The surface covered by the binder was a patch of helices, strands and connecting loops on an RCK N-terminal domain-containing protein from Oceanospirillales. It offered aromatic rings, polar side chains and backbone groups available for hydrogen bonding.

The target sequence, which may be a single domain of that protein, was: MLSWLSRFKKEEIKKLIVIDIGYNSHHLSKALLEIGHYQIVAYIDEEPWNHLNLMNGAKIHYPSELLALAEKNDVDGVLKFEGEGWQPDDDCLAALAHLNIGYMALLKDLNIDEQINSVVQRLSSGG

The starting design was a helical minibinder of 70 residues: SEERLRQIVADAIRELYEAGLITAASLLDRYLQEFKERISRIEGISESEQDFLADLFENQFRDQIRKLNQ

All structures and binding outcomes described here were computed, and none came from an experiment. Each mutant was built on the template, meaning the best design up to that point, and was judged against it. The starting design served as the first template, although the model could not place it on the target with any certainty.

The first mutant, E49F in helix 3 of the binder, came out behind in the prediction. A large aromatic ring took the place of a negatively charged side chain. Neither version had a dependable position on the target, so there were no contacts to explain the loss, and the replacement was dropped.

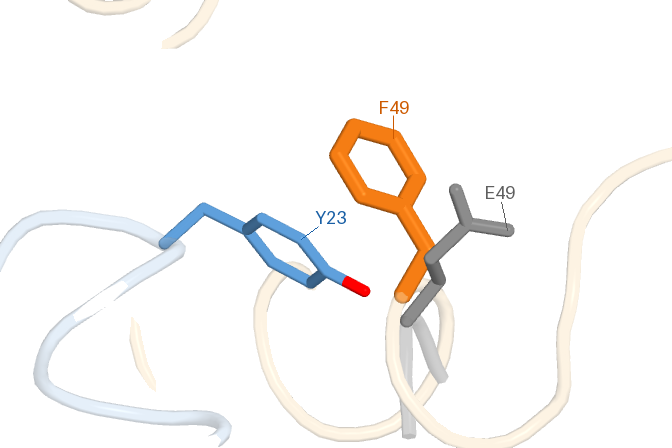
Binder replacement E49F beside target Y23, with the old side chain in gray, the new one in orange and the target residue in blue. Each close-up shows one of several predicted models, with close polar atoms joined by dashes; the description keeps to bonds found in a majority of the models.

D55Q/R66Y was also inferior to the starting design by the score. The pair removed two charges from helix 3, turning an acid into a longer amide and an arginine into an aromatic residue. The binder's placement remained uncertain, and the decline could not be assigned to either replacement.

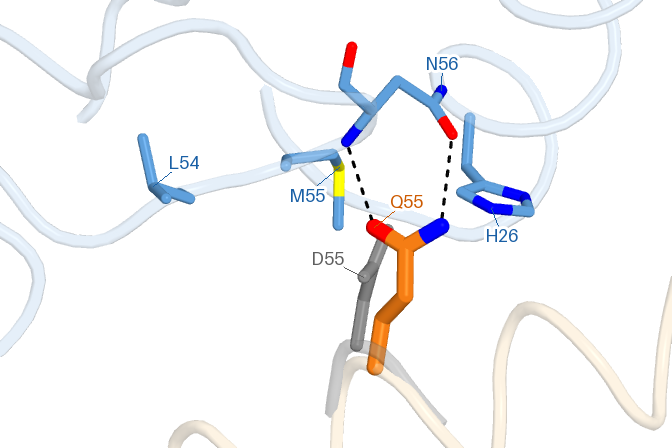
Binder replacement D55Q with target H26, L54, M55 and N56.

With E58A, the binder was predicted to bind more tightly, and this mutant became the template. The model could now place the binder, yet A58 itself made no consistent contact with the target. The benefit was presumably indirect: alanine favors a helix, and removing the glutamate may have eased repulsion among the many acids of helix 3.

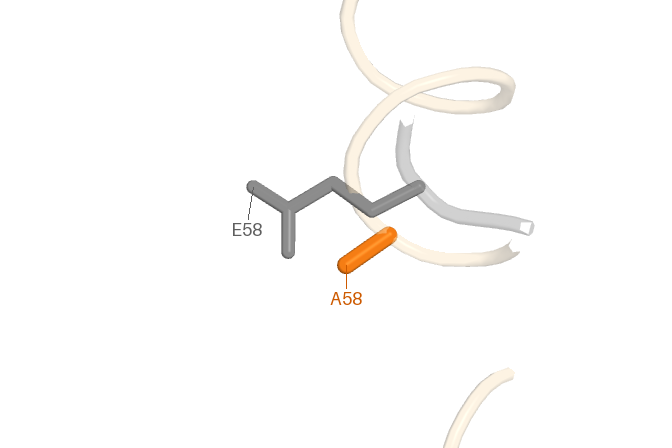
Binder replacement E58A, with no target residue close enough to be drawn.

D63N, added to that template, came out far ahead and was carried forward. The aspartate in helix 3 had formed a hydrogen bond with target N53. The asparagine kept that partner and also bonded to the backbone of target W49. The two side chains are nearly the same size, but an amide can donate a hydrogen bond to a backbone carbonyl, which a charged carboxylate cannot. That difference probably lay behind the gain.

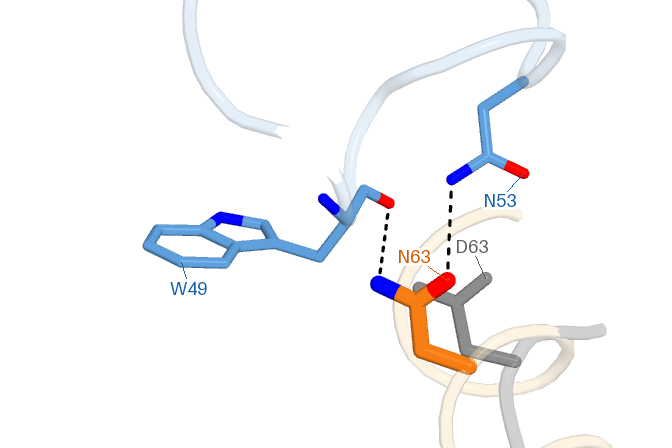
Binder replacement D63N with target W49 and N53.

The model rated R38S less likely to bind than the E58A/D63N template. Neither arginine nor serine at this helix 2 position had a lasting contact with the target, and a new packing contact between binder N63 and target W49 did not account for a loss. Serine, a poorer helix former, may have weakened the binder's own fold.

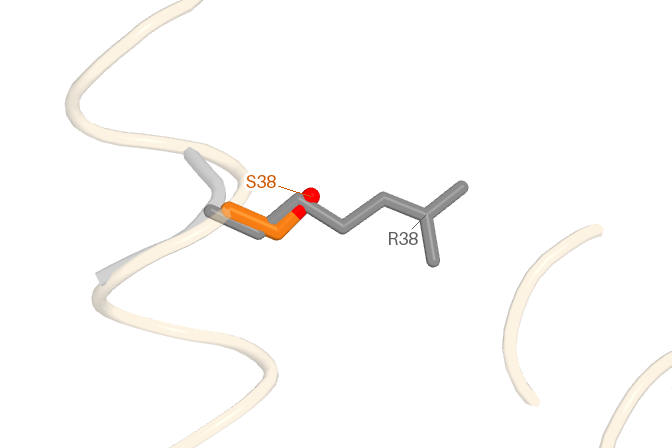
Binder replacement R38S, with no target residue near enough to show.

I42E left the prediction essentially unchanged and was not adopted. This loop position of the binder stayed out of the interface whether it held a hydrophobic or an acidic side chain, which fitted the neutral result.

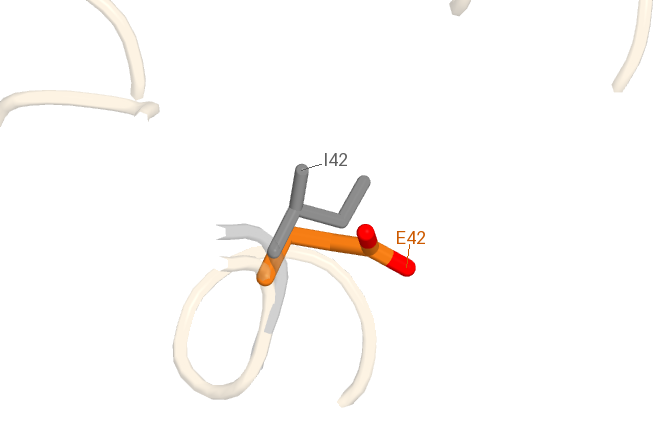
Binder replacement I42E, with no target residue in drawing range.

The D55Y mutant was predicted to bind far more weakly. In the template, D55 on helix 3 hydrogen-bonded to target H26 and the backbone of target N56 while resting against target M55. With tyrosine there, the model no longer found a reliable binding arrangement. The bulky ring probably could not fit a polar site that suited a short carboxylate.

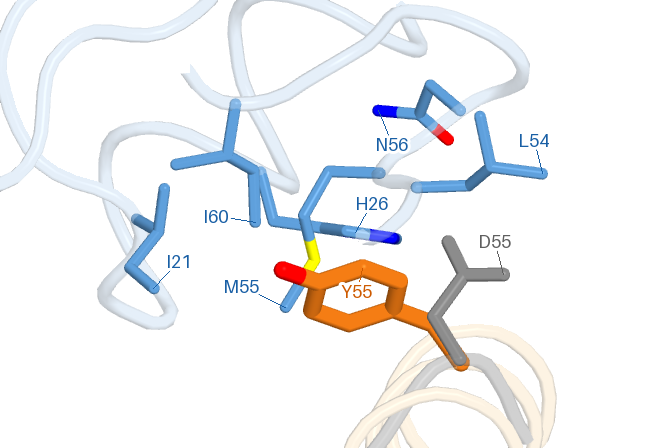
Binder replacement D55Y, laid onto the earlier design's pose, with target I21, H26, L54, M55, N56 and I60.

E43P/F52Y finished about level with the template, which stayed in place. Binder position 43, in a loop, engaged the target in neither form. On helix 3, F52 had lain against target G22, Y23 and H26. The tyrosine preserved those contacts, reached target M55 and added a hydrogen bond to the backbone of target I21. The cost of stripping water from its hydroxyl may have offset the new bond, or the proline may have masked a benefit.

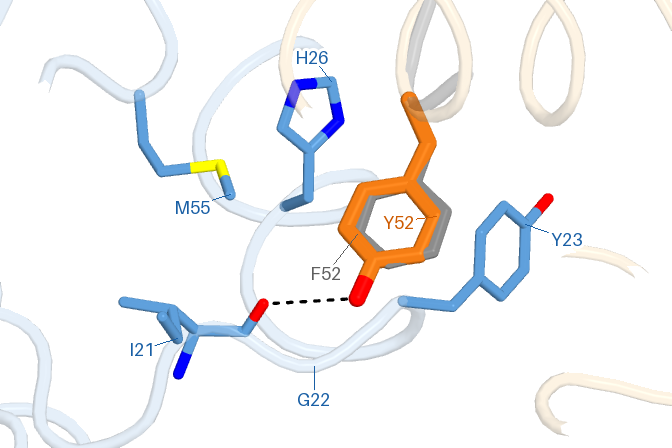
Binder replacement F52Y with target I21, G22, Y23, H26 and M55.

S1G/R41K fell behind in the prediction and was set aside. One replacement made the binder's first residue more flexible, and the other exchanged one positive side chain for another in helix 2. Neither position held on to the target before or after, so the contacts left this result unexplained.

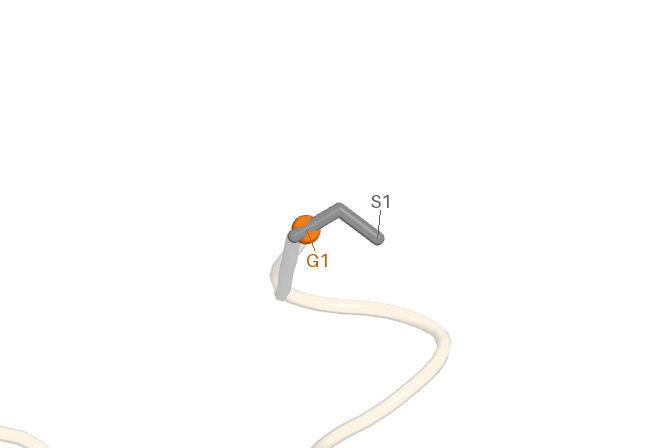
Binder replacement S1G, with no target residue close enough to appear.

By the score, D55I/N59I was far inferior. Binder D55 had bonded to target H26 and the N56 backbone, while binder N59, one helical turn along, lay against target N53 and bonded to the L54 backbone. Isoleucine side chains can make none of those hydrogen bonds, and the mutant had no trustworthy placement. Losing this polar network was the likely cause, though the share due to N59I was not isolated.

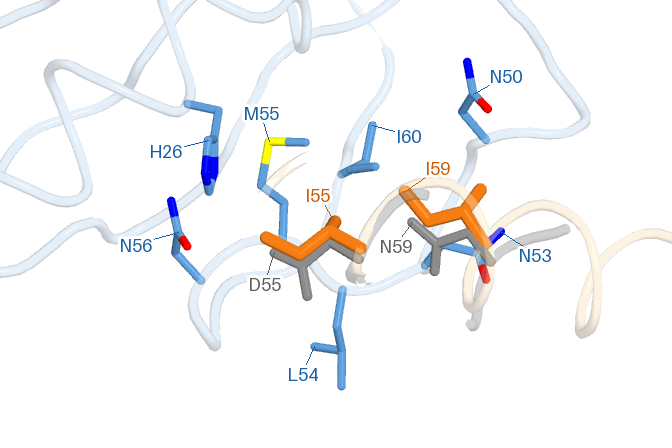
Binder replacements D55I/N59I with target H26, N50, N53, L54, M55, N56 and I60.

L21K/D29P was far more likely to bind, by the model, and both replacements joined E58A and D63N in the template. The contacts did not explain the gain, since neither binder position 21, in a loop, nor position 29, in helix 2, engaged the target steadily in either design. Lysine may have suited an exposed loop better than leucine, and proline may have altered the early part of helix 2. Both ideas were conjecture, and neither replacement was tested alone.

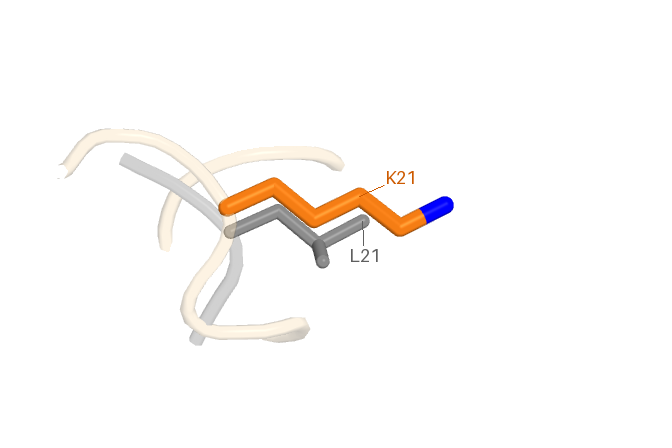
Binder replacement L21K, with no target residue near enough to be drawn.

Against this new template, E49L made no appreciable difference to the prediction and was not kept. Leucine leaned on target Y23 as the glutamate had, while binder E2 lost its packing against the same ring. The negative charge at binder position 49 therefore seemed dispensable.

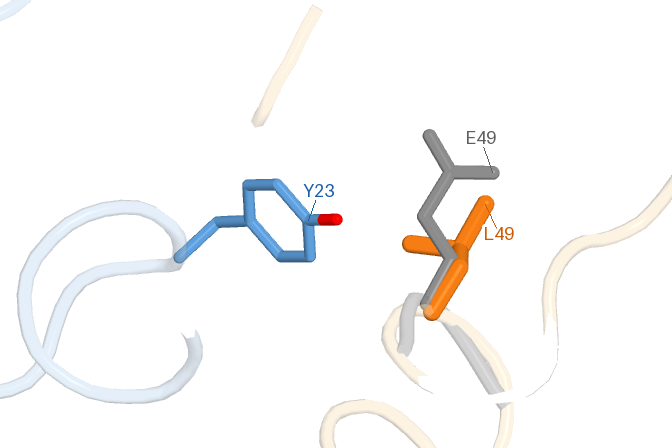
Binder replacement E49L beside target Y23.

D55R came out far behind in the prediction. The aspartate's hydrogen bonds to target H26 and the N56 backbone, and its contact with target M55, gave way to a complex that the model could not settle. Arginine both reversed the charge and greatly lengthened the side chain, and either change could have disrupted the site.

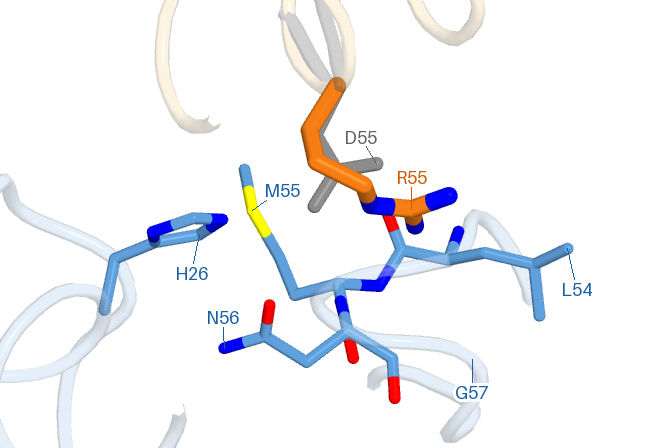
Binder replacement D55R, laid onto the earlier design's pose, with target H26, L54, M55, N56 and G57.

The R62V mutant was about as likely to bind as the template, by the model, and was left aside. The arginine on helix 3 had only grazed target N53 and L54, and the valine just brushed N53. Such marginal contacts apparently left little to lose.

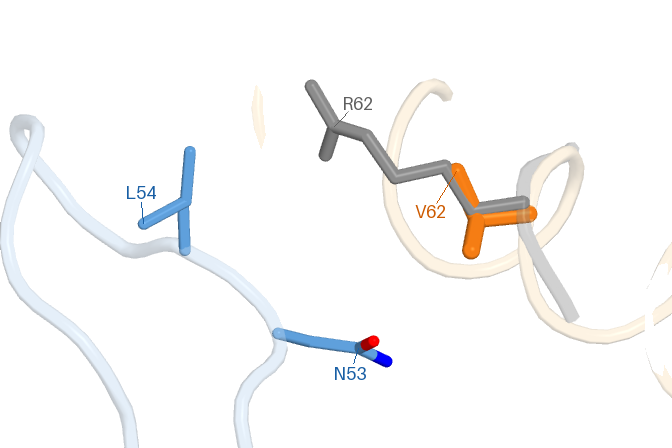
Binder replacement R62V with target N53 and L54.

For D55N, the model predicted much weaker binding. The binder took up a different pose, in which the asparagine bonded to the backbone of target L54, in place of the aspartate's contacts with target H26, M55 and N56. Because asparagine nearly matches aspartate in size, bulk alone could not explain the losses at this position. The site appeared to need the carboxylate itself, with its charge and two accepting oxygens. The same exchange had helped greatly at binder position 63, which suggested that the choice between acid and amide depended on the local partners.

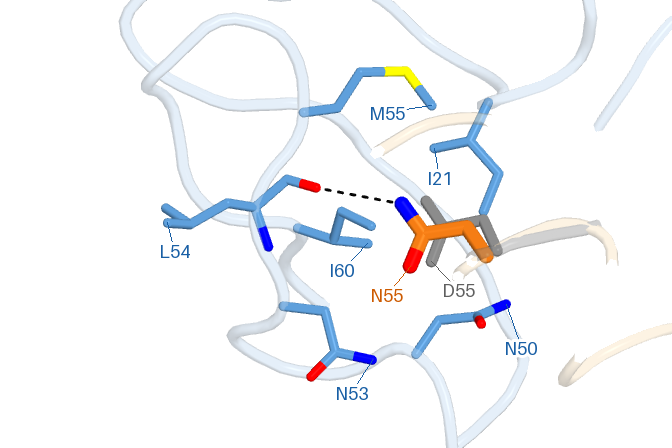
Binder replacement D55N, with the old binder laid onto the new pose, among target I21, N50, N53, L54, M55 and I60.

R62D was inferior by the score. The arginine's faint contacts with target N53 and L54 disappeared. Nearby, binder N63 lost its hydrogen bond to the backbone of target W49, and binder R66 bonded there instead. Since valine had been tolerated, the harm probably came from introducing aspartate, which may have disturbed the neighboring hydrogen bonds or the helix, more than from removing arginine.

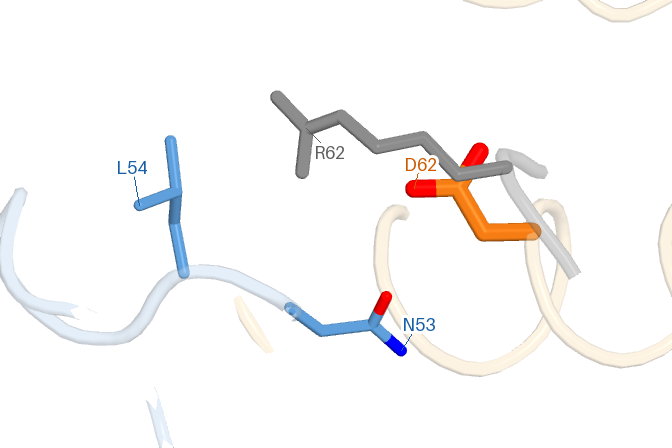
Binder replacement R62D with target N53 and L54.

E49D was predicted to bind more weakly than the template. The shorter acid still lay against target Y23 and gained hydrogen bonds to Y23 and H27, while binder L5 and F52 picked up packing against target Y23 and H27, respectively. However, binder S48 lost both its hydrogen bond and its packing with Y23, binder E2 lost contact with target G22, and binder D51 came close to the like charge of target E34. These costs seemed to outweigh the added contacts.

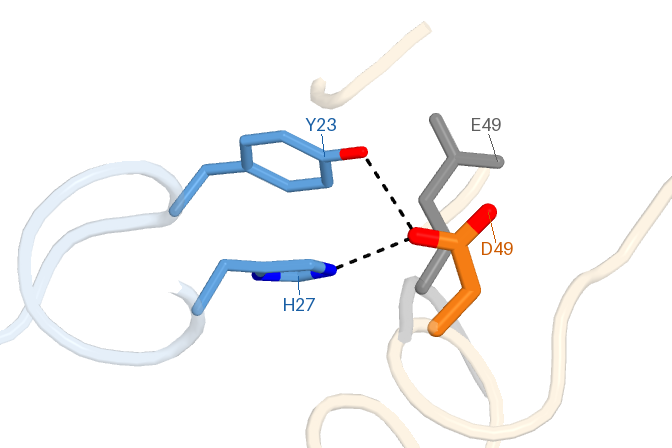
Binder replacement E49D with target Y23 and H27.

E49V came out roughly even with the template and did not displace it. Like leucine, valine maintained the contact with target Y23, while binder E2 stopped packing against that ring. Simple side-chain contact with the tyrosine appeared to be enough at this position.

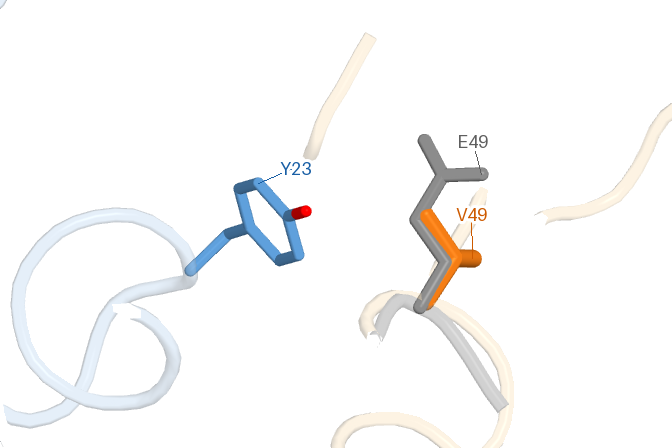
Binder replacement E49V beside target Y23.

The best design overall was the template carrying L21K/D29P/E58A/D63N. It came out far ahead of the starting design in the prediction, and its interface was modelled with confidence.

Its sequence was: SEERLRQIVADAIRELYEAGKITAASLLPRYLQEFKERISRIEGISESEQDFLADLFANQFRNQIRKLNQ

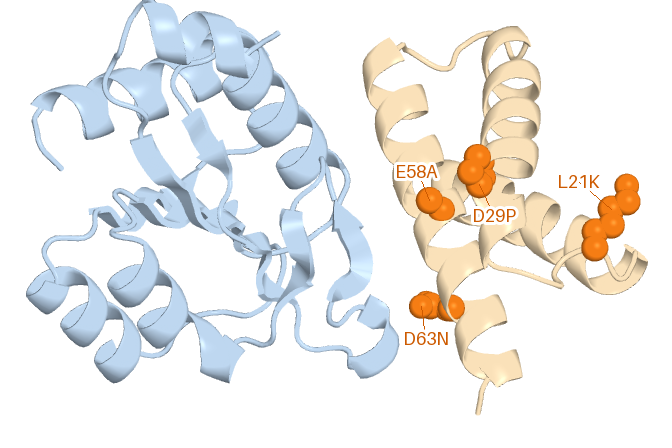
The whole final complex, with the target in pale blue, the binder in pale orange and the side chains of L21K, D29P, E58A and D63N as orange spheres.

The predictions favored a binder that laid one face of helix 3 across the target, with short polar side chains matched to their partners. The clearest preference was for aspartate at binder position 55, facing target H26, M55 and the N56 backbone. Position 63 did much better with asparagine than aspartate, bonding to target N53 and the W49 backbone. Binder N59 and R66 extended this network to target L54 and N53, and binder D51 formed a salt bridge with target K30, although none of those three was tested alone.

Around target G22, Y23, H26 and H27, the modelled interface rested on an aromatic ring at binder position 52, supported by binder E2 and S48. Binder position 49 accepted glutamate, leucine or valine, and position 62 accepted arginine or valine. Outside the contact surface, the predictions favored binder A58 and the K21/P29 pair, and went against R38S and S1G/R41K. At the interface they argued against aspartate at binder positions 49 and 62 and, most strongly, against trading D55 for a bulky, positive or even similarly sized neutral side chain.